# Reviewing nanobody swaps against a DUF6471 protein

A glutamate on one of the target's helices stood out at this site, hydrogen-bonded to the starting nanobody's CDR2 loop. The target was a DUF6471 domain-containing protein from Alphaproteobacteria. All structures and outcomes here were computed, not measured.

Target sequence: MPEAMIAQRSLPPKPEARKDNPINAQFEDKAKALLRYAMVQKGVGVEELAARLNEMGVQISAGGLANKISRGGFSSAFLLQCMEAMGINLAPLPR

Starting nanobody: QVQLVESGGGLVQAGASLRLSCAASGSINDDNFSLFGWYRQAPGKQRELVAAITDLLGATNYADSVKGRFTISRDRAKNMVYLQMNSLKPEDTAVYYCNFKEYSGSSSYESWGQGTQVTVSS

Co-folded model of the target and the binder:
Amino acid sequence: MPEAMIAQRSLPPKPEARKDNPINAQFEDKAKALLRYAMVQKGVGVEELAARLNEMGVQISAGGLANKISRGGFSSAFLLQCMEAMGINLAPLPR
Amino acid sequence: QVQLVESGGGLVQAGASLRLSCAASGSINDDNFSLFGWYRQAPGKQRELVAAITDLLGATNYADSVKGRFTISRDRAKNMVYLQMNSLKPEDTAVYYCNFKEYSGSSSYESWGQGTQVTVSS
């Protein structure tokens, strides 16, 4: 990523207006892309991922999961749940 | 392939505690989604989930009927899964089975133990 793009100044975000900070939106898009990429790499579609999430106690429908991924901006906890359900260790645990 | 052997069942009085153990052997692929579970089956009833624990982060899920009384745990180093059962009731009387599920892409593998009898007298 060019340093000029990283150094691009913006107005301070308002406390309640997270959508006004473009760096947040960029990283939300990257997190969504990462999750979708992982699903492709593991061969896990939305229906299968939703089923696995329910197996571990996360109550979500396939439609709800698809909507949540599409919206982006999901929590880090949600991302960890999806990565667990795909057998992906984002932060390797002590061996 | 994973093989499971349960132990620790027995006859106890209501209000007592009991700890079930499940020894797992074989290979688990850390690149796959997998979880261990305890299921139970009372005579004339369908087998039901009691508790489950995921392999990587150890996330747990419990049946409503056992929440607060039962605890599932995993010792990864010893390849053991436990079910601590406290405040036992006659309704907990069943054969308890250890279960393992592993998913790879669209495929899945499931293994069951032989079962261990738990009997809770009033």
């Amino acid at each position: 990523m060019p340093e000029a793009m990283i150094a691009q100044r913006s107005l301070p975000p308002k406390p309640e207006a997270r959508k006004d900070n473009p760096i947040n939106a960029q990283f939300e898009d990257k997190a969504k892309a990462l999750l979708r990429y992982a699903m492709v790499q593991k061969g896990v579609g939305v229906e299968e991922l939703a089923a696995r999430l329910n197996e571990m106690g996360v109550q979500i429908s396939a439609g709800g999961l698809a909507n949540k991924i599409s919206r982006g901006g999901f929590s880090s906890a949600f991302l960890l749940q999806c990565m667990e359900a795909m057998g992906i260790n984002l932060a390797p645990l002590p061996r | 392939q994973v093989q499971l052997v349960e132990s620790g069942g027995g006859l106890v009085q209501a209000g007592a505690s009991l700890r079930l153990s499940c020894a797992a052997s074989g290979s688990i692929n850390d690149d796959n989604f997998s979880l261990f579970g305890w299921y139970r089956q009372a005579p004339g009833k369908q087998r039901e989930l009691v508790a489950a624990i995921t392999d990587l982060l150890g996330a747990t899920n419990y049946a409503d009927s056992v929440k607060g009384r039962f605890t599932i745990s995993r010792d990864r180093a010893k390849n053991m899964v436990y079910l601590q059962m406290n405040s036992l009731k006659p309704e907990d009387t069943a054969v308890y089975y250890c279960n393992f599920k592993e998913y790879s892409g669209s495929s899945s593998y499931e293994s069951w133990g032989q079962g261990t009898q738990v009997t809770v007298s009033s």

Numbering runs sequentially along each chain, without an antibody scheme. The glutamate was target E84, and the helical surface around it also included R52, E55, M56 and A85. Each trial altered the best binder so far, called the reference.

## Trial 1: A to P at position 59, Y to F at position 103

The binder with both swaps was predicted to underperform the reference badly. In CDR2, A59 had grazed target M56, while Y103 in CDR3 had rested against target R52. No reliable pose emerged, leaving the effects of a stiffer backbone and a lost hydroxyl unresolved.

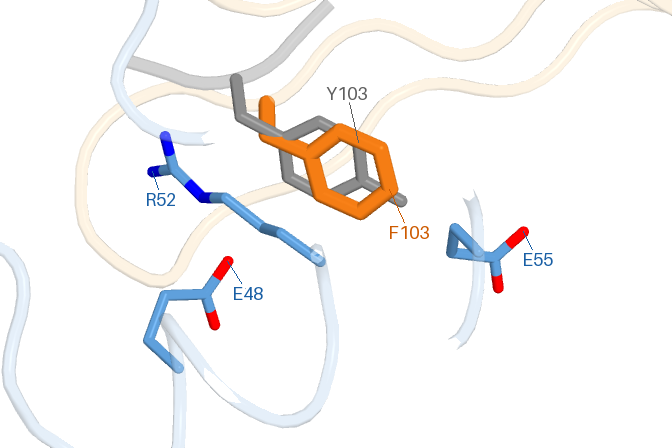
Y to F at position 103 (old side chain gray, new orange), with target E48, R52 and E55 in blue. These views use one predicted model apiece and draw its polar contacts as dashes; the text follows the consensus of the predictions, so the two can differ.

## Trial 2: N to Y at position 61

After this swap, the modelled hold on the target was far looser than the reference's. N61 in CDR2 had lain against target M56 and G57. The variant could not be placed confidently, perhaps because the ring needed more room.

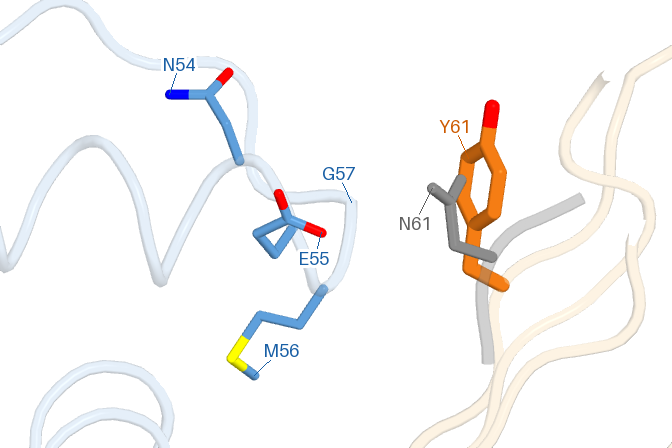
N to Y at position 61, with target M56 and G57.

## Trial 3: F to Y at position 33, L to G at position 56

With these swaps, predicted recognition continued essentially unaltered, and the reference stayed. In CDR1, Y33 kept the ring's contacts with target R52, M56 and A85, adding a hydrogen bond to R52's backbone. In CDR2, G56 retained its backbone bond to target E84 but lost contact with G87. Gain and loss may have cancelled.

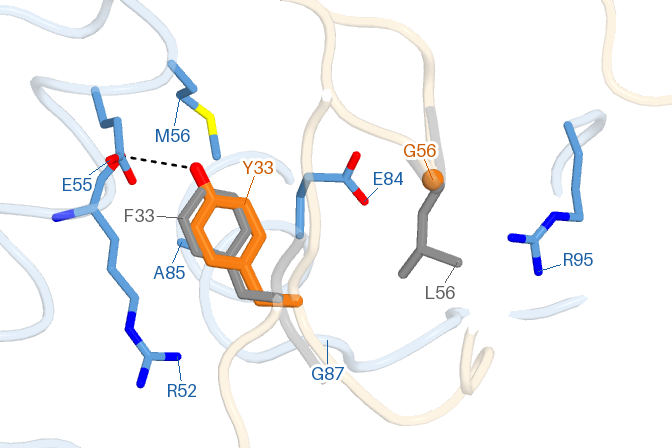
F to Y at position 33 and L to G at position 56, with target R52, M56 and E84.

## Trial 4: T to N at position 54, G to K at position 105

This binder fell far short of the reference in the prediction and had no dependable pose. T54 in CDR2 had touched target M56 and hydrogen-bonded to E84, while the backbone of G105 in CDR3 had bonded to target R52. Either disturbing the threonine's fit or bringing lysine near arginine could have hurt.

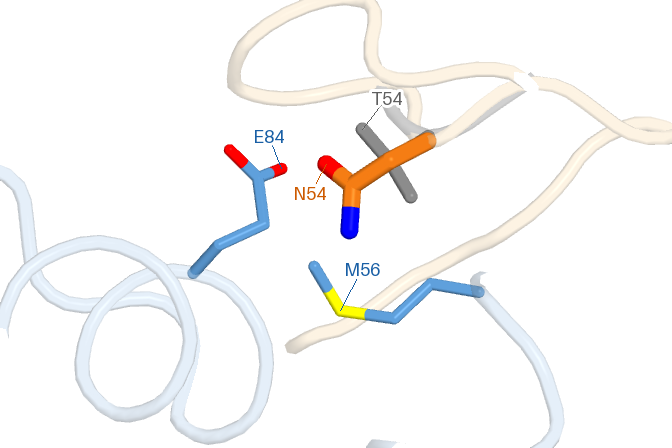
T to N at position 54, overlaid on the earlier pose, with target M56 and E84.

## Trial 5: D to N at position 55

After this CDR2 swap, the binder was predicted to hold on more tightly, and it became the reference. Both residues only brushed target E84, although binder F33 gained contact with it. Removing a negative charge near the glutamate plausibly eased repulsion.

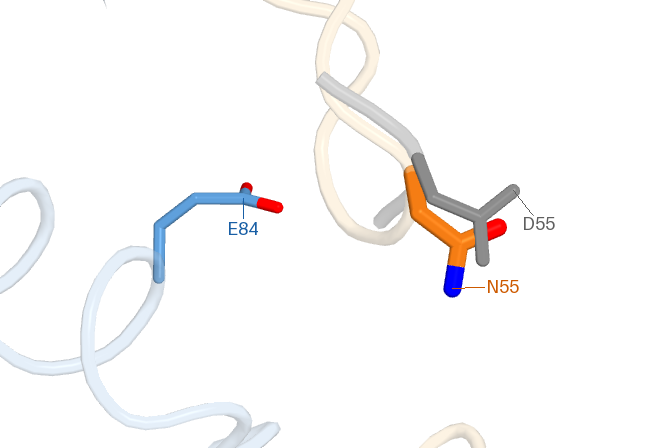
D to N at position 55, with target E84.

## Trial 6: L to D at position 35, T to Y at position 54

Computed recognition deteriorated sharply with this pair, and no trustworthy pose remained. L35 in CDR1 had lightly touched target E55, which aspartate might repel. Tyrosine might also have been too large for T54's place against target M56 and E84.

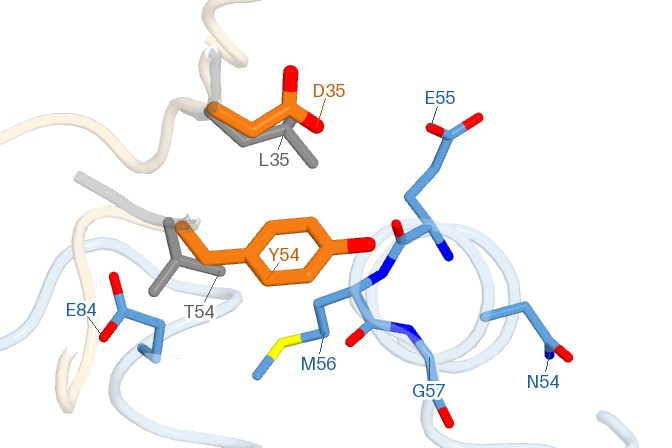
L to D at position 35 and T to Y at position 54, overlaid on the earlier pose, with target E55, M56 and E84.

## Trial 7: L to Y at position 56, G to S at position 105

The binder carrying these swaps was predicted to underperform the reference. Y56 kept the backbone bond to target E84 and reached N89, A91 and L93, but S105 lost the backbone bond to target R52. The new contacts apparently did not cover the cost.

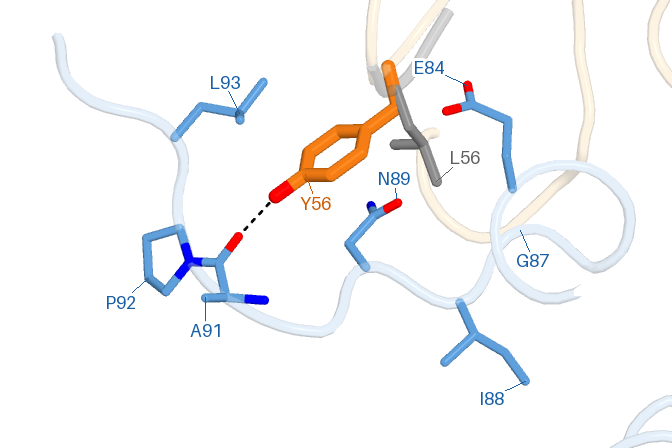
L to Y at position 56, with target E84, N89, A91 and L93.

## Trial 8: F to E at position 33

After this swap, the expected grip was much weaker and the pose uncertain. F33 had nestled among target R52, E55, M56, E84 and A85. Glutamate probably sacrificed nonpolar packing while bringing negative charge close to acidic neighbors.

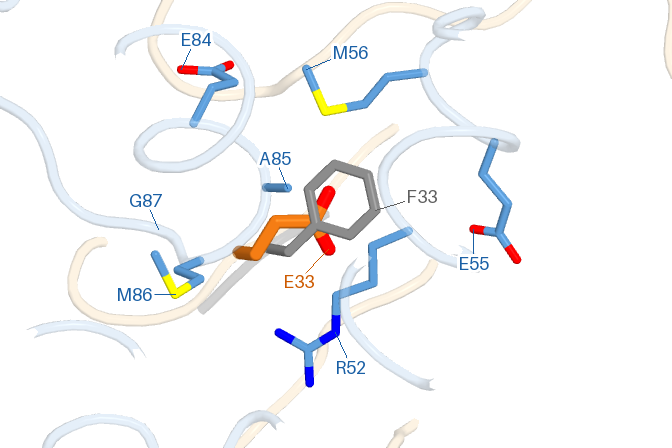
F to E at position 33, with target E55, M56 and E84.

## Trial 9: D to E at position 30, T to Y at position 54

Predicted recognition fell steeply with these swaps, leaving no convincing pose. D30 in CDR1 had only skimmed target G87, and its replacement kept the charge. That made the bulky Y54, shared with trial 6, the likelier cause, though it was never tested alone.

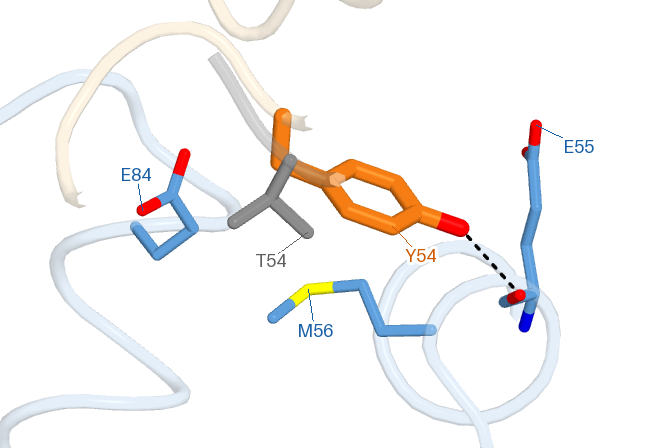
T to Y at position 54, with target M56 and E84.

## Trial 10: F to D at position 33, G to Y at position 105

This variant trailed the reference by a wide computed margin and could not be reliably positioned. An acid again replaced the ring that had covered target M56 and A85. Tyrosine may also have disturbed G105's backbone bond to target R52.

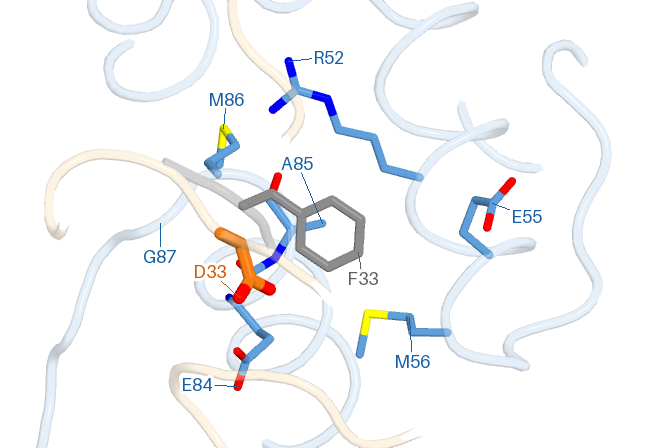
F to D at position 33, overlaid on the earlier pose, with target R52, M56 and A85.

## Trial 11: L to H at position 57, G to Y at position 105

After both swaps, the modelled binder held on more loosely than the reference. H57 in CDR2 added hydrogen bonds to target E84 and N89, and Y105 leaned on target K42 and G43. However, the backbone bonds from binder positions 105 and 56 to target R52 and E84, respectively, disappeared, possibly outweighing those gains.

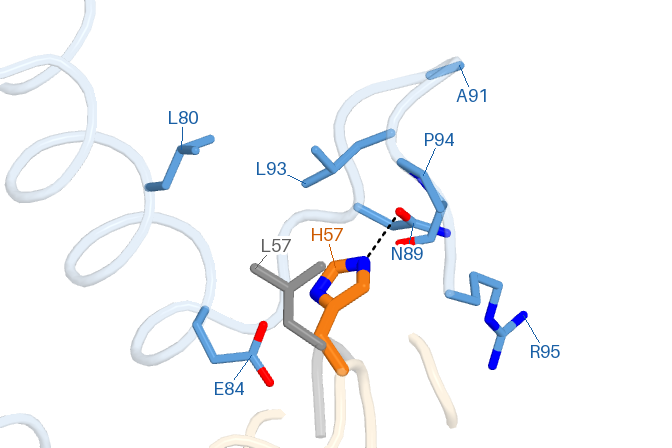
L to H at position 57, with target E84 and N89.

## Trial 12: D to S at position 31, Y to K at position 103

Predicted recognition improved, and both swaps entered the reference. S31 in CDR1 preserved the backbone bond to target K42. K103 lay against target R52 as tyrosine had, and added salt bridges to E48 and E55. Charge pairing was a likely explanation, although this trial did not separate the swaps.

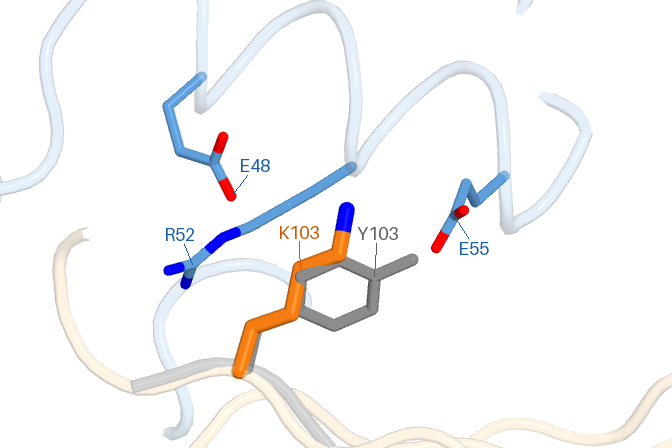
Y to K at position 103, with target E48, R52 and E55.

## Trial 13: D to S at position 30, S to I at position 34

The binder with these CDR1 swaps was predicted to outbind the reference and replaced it. Position 30 still only grazed target G87, position 34 made no lasting target contact before or after, and binder K101 lost its salt bridge to target E55. The contacts did not explain the gain.

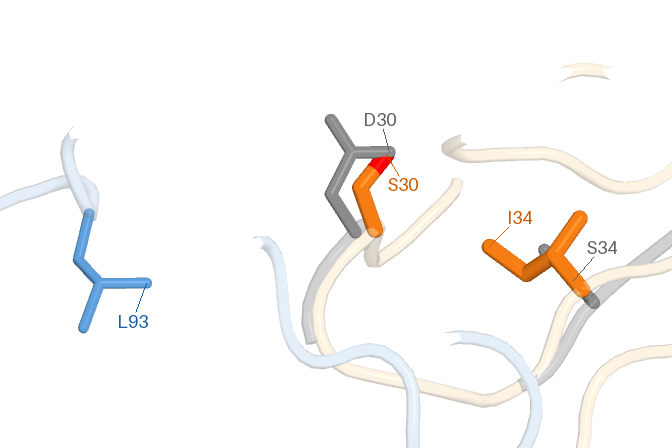
D to S at position 30 and S to I at position 34, with target L93.

## Trial 14: S to T at position 31

After this swap, the computed hold was about as tight as before, so serine stayed. The bond to target K42 persisted, presumably because it came from the binder's backbone and was indifferent to an extra methyl group.

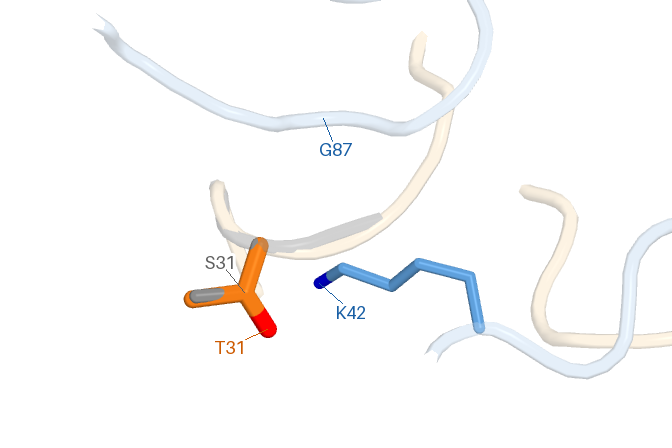
S to T at position 31, with target K42 and G87.

## Trial 15: S to T at position 30, F to K at position 33

Modelled recognition deteriorated greatly, with no credible pose. S30 had scarcely met target G87, whereas F33 had sat against target R52, M56 and A85. Losing the ring was the likelier problem, since variants with either charge there had now fared poorly.

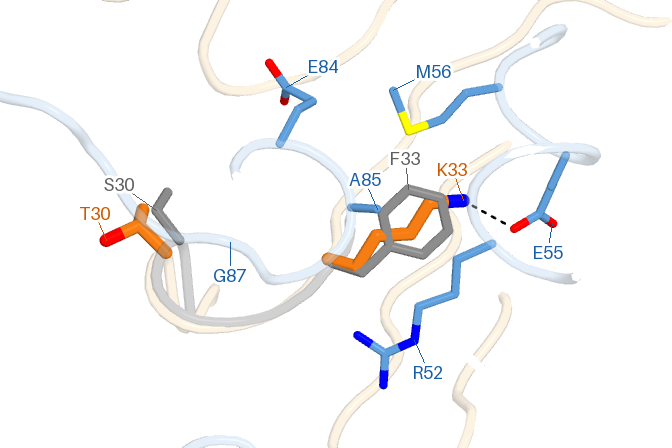
S to T at position 30 and F to K at position 33, with target R52, M56, A85 and G87.

## Trial 16: K to Y at position 103

The binder with tyrosine restored was predicted to underperform the reference. Y103 kept contact with target R52 but lost the salt bridge to E55, and binder K101 regained its own bridge there without making up the difference. This single swap supported lysine's contribution in trial 12.

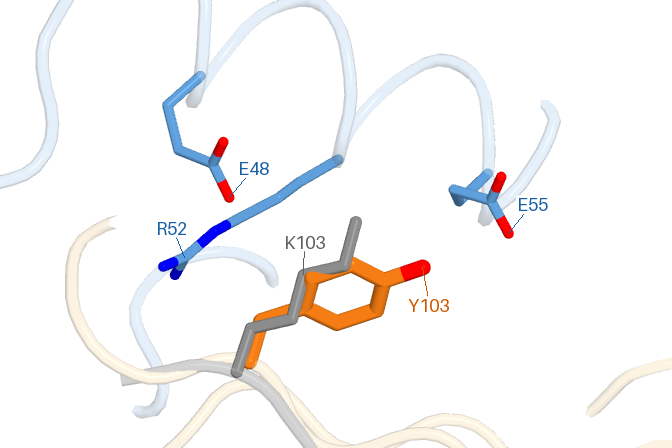
K to Y at position 103, with target R52 and E55.

## Trial 17: T to G at position 54

After this swap, the predicted hold was far looser. Glycine gave up threonine's packing against target M56 and E84, along with its hydrogen bond to E84. The spot seemed to suit a compact side chain offering both methyl and hydroxyl groups.

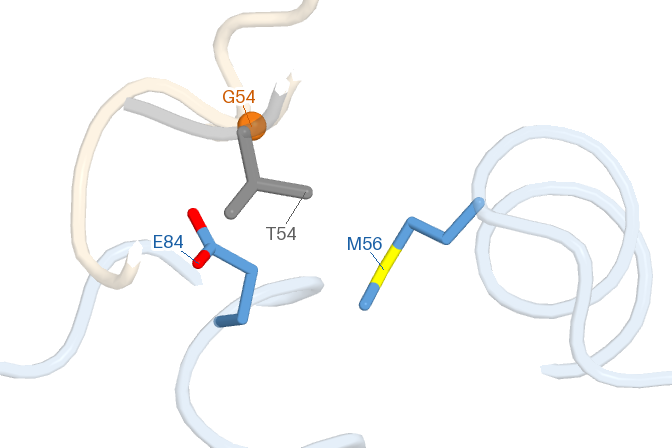
T to G at position 54, with target M56 and E84.

## Trial 18: S to Q at position 30, L to S at position 35

Expected recognition worsened greatly with this pair. Q30 remained at the fringe of target G87, while S35 lost leucine's contact with target E55. That pointed toward position 35 without isolating it.

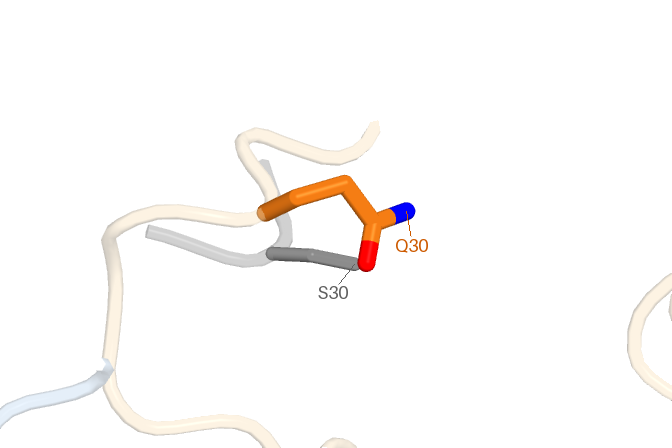
S to Q at position 30, with no target residue near enough to draw.

## The best design and what the target wants

The trial 13 design was best overall, with predicted binding far better than the start's. It carried D to S at positions 30 and 31, S to I at position 34, D to N at position 55 and Y to K at position 103.

Final nanobody: QVQLVESGGGLVQAGASLRLSCAASGSINSSNFILFGWYRQAPGKQRELVAAITNLLGATNYADSVKGRFTISRDRAKNMVYLQMNSLKPEDTAVYYCNFKEKSGSSSYESWGQGTQVTVSS

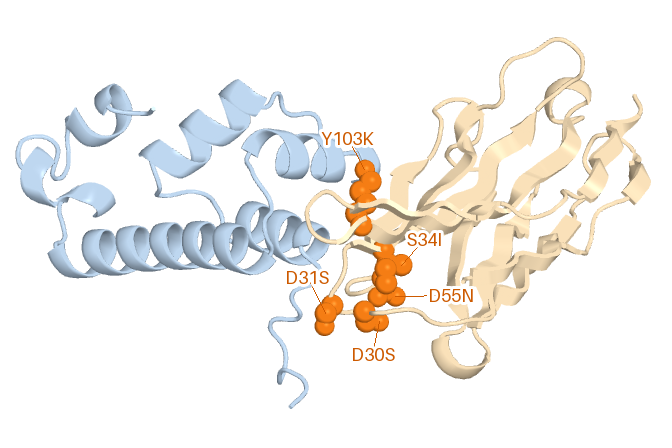
The final complex, with target pale blue, binder pale orange and side chains changed from the start as orange spheres.

The predictions favored an aromatic ring at binder position 33, against target R52, M56 and A85, and threonine at 54, against M56 and E84. The backbone of binder residues 55 to 57 bonded to target E84, with neutral asparagine preferred over aspartate at 55. Lysine at 103 paired with target E55. Keeping binder L35 and G105 also looked favorable, though only paired swaps tested them.

The predictions disfavored charge at position 33, tyrosine at 61, and glycine or, less certainly, larger side chains at 54. Variants that gained outlying contacts while losing backbone hydrogen bonds also fared worse.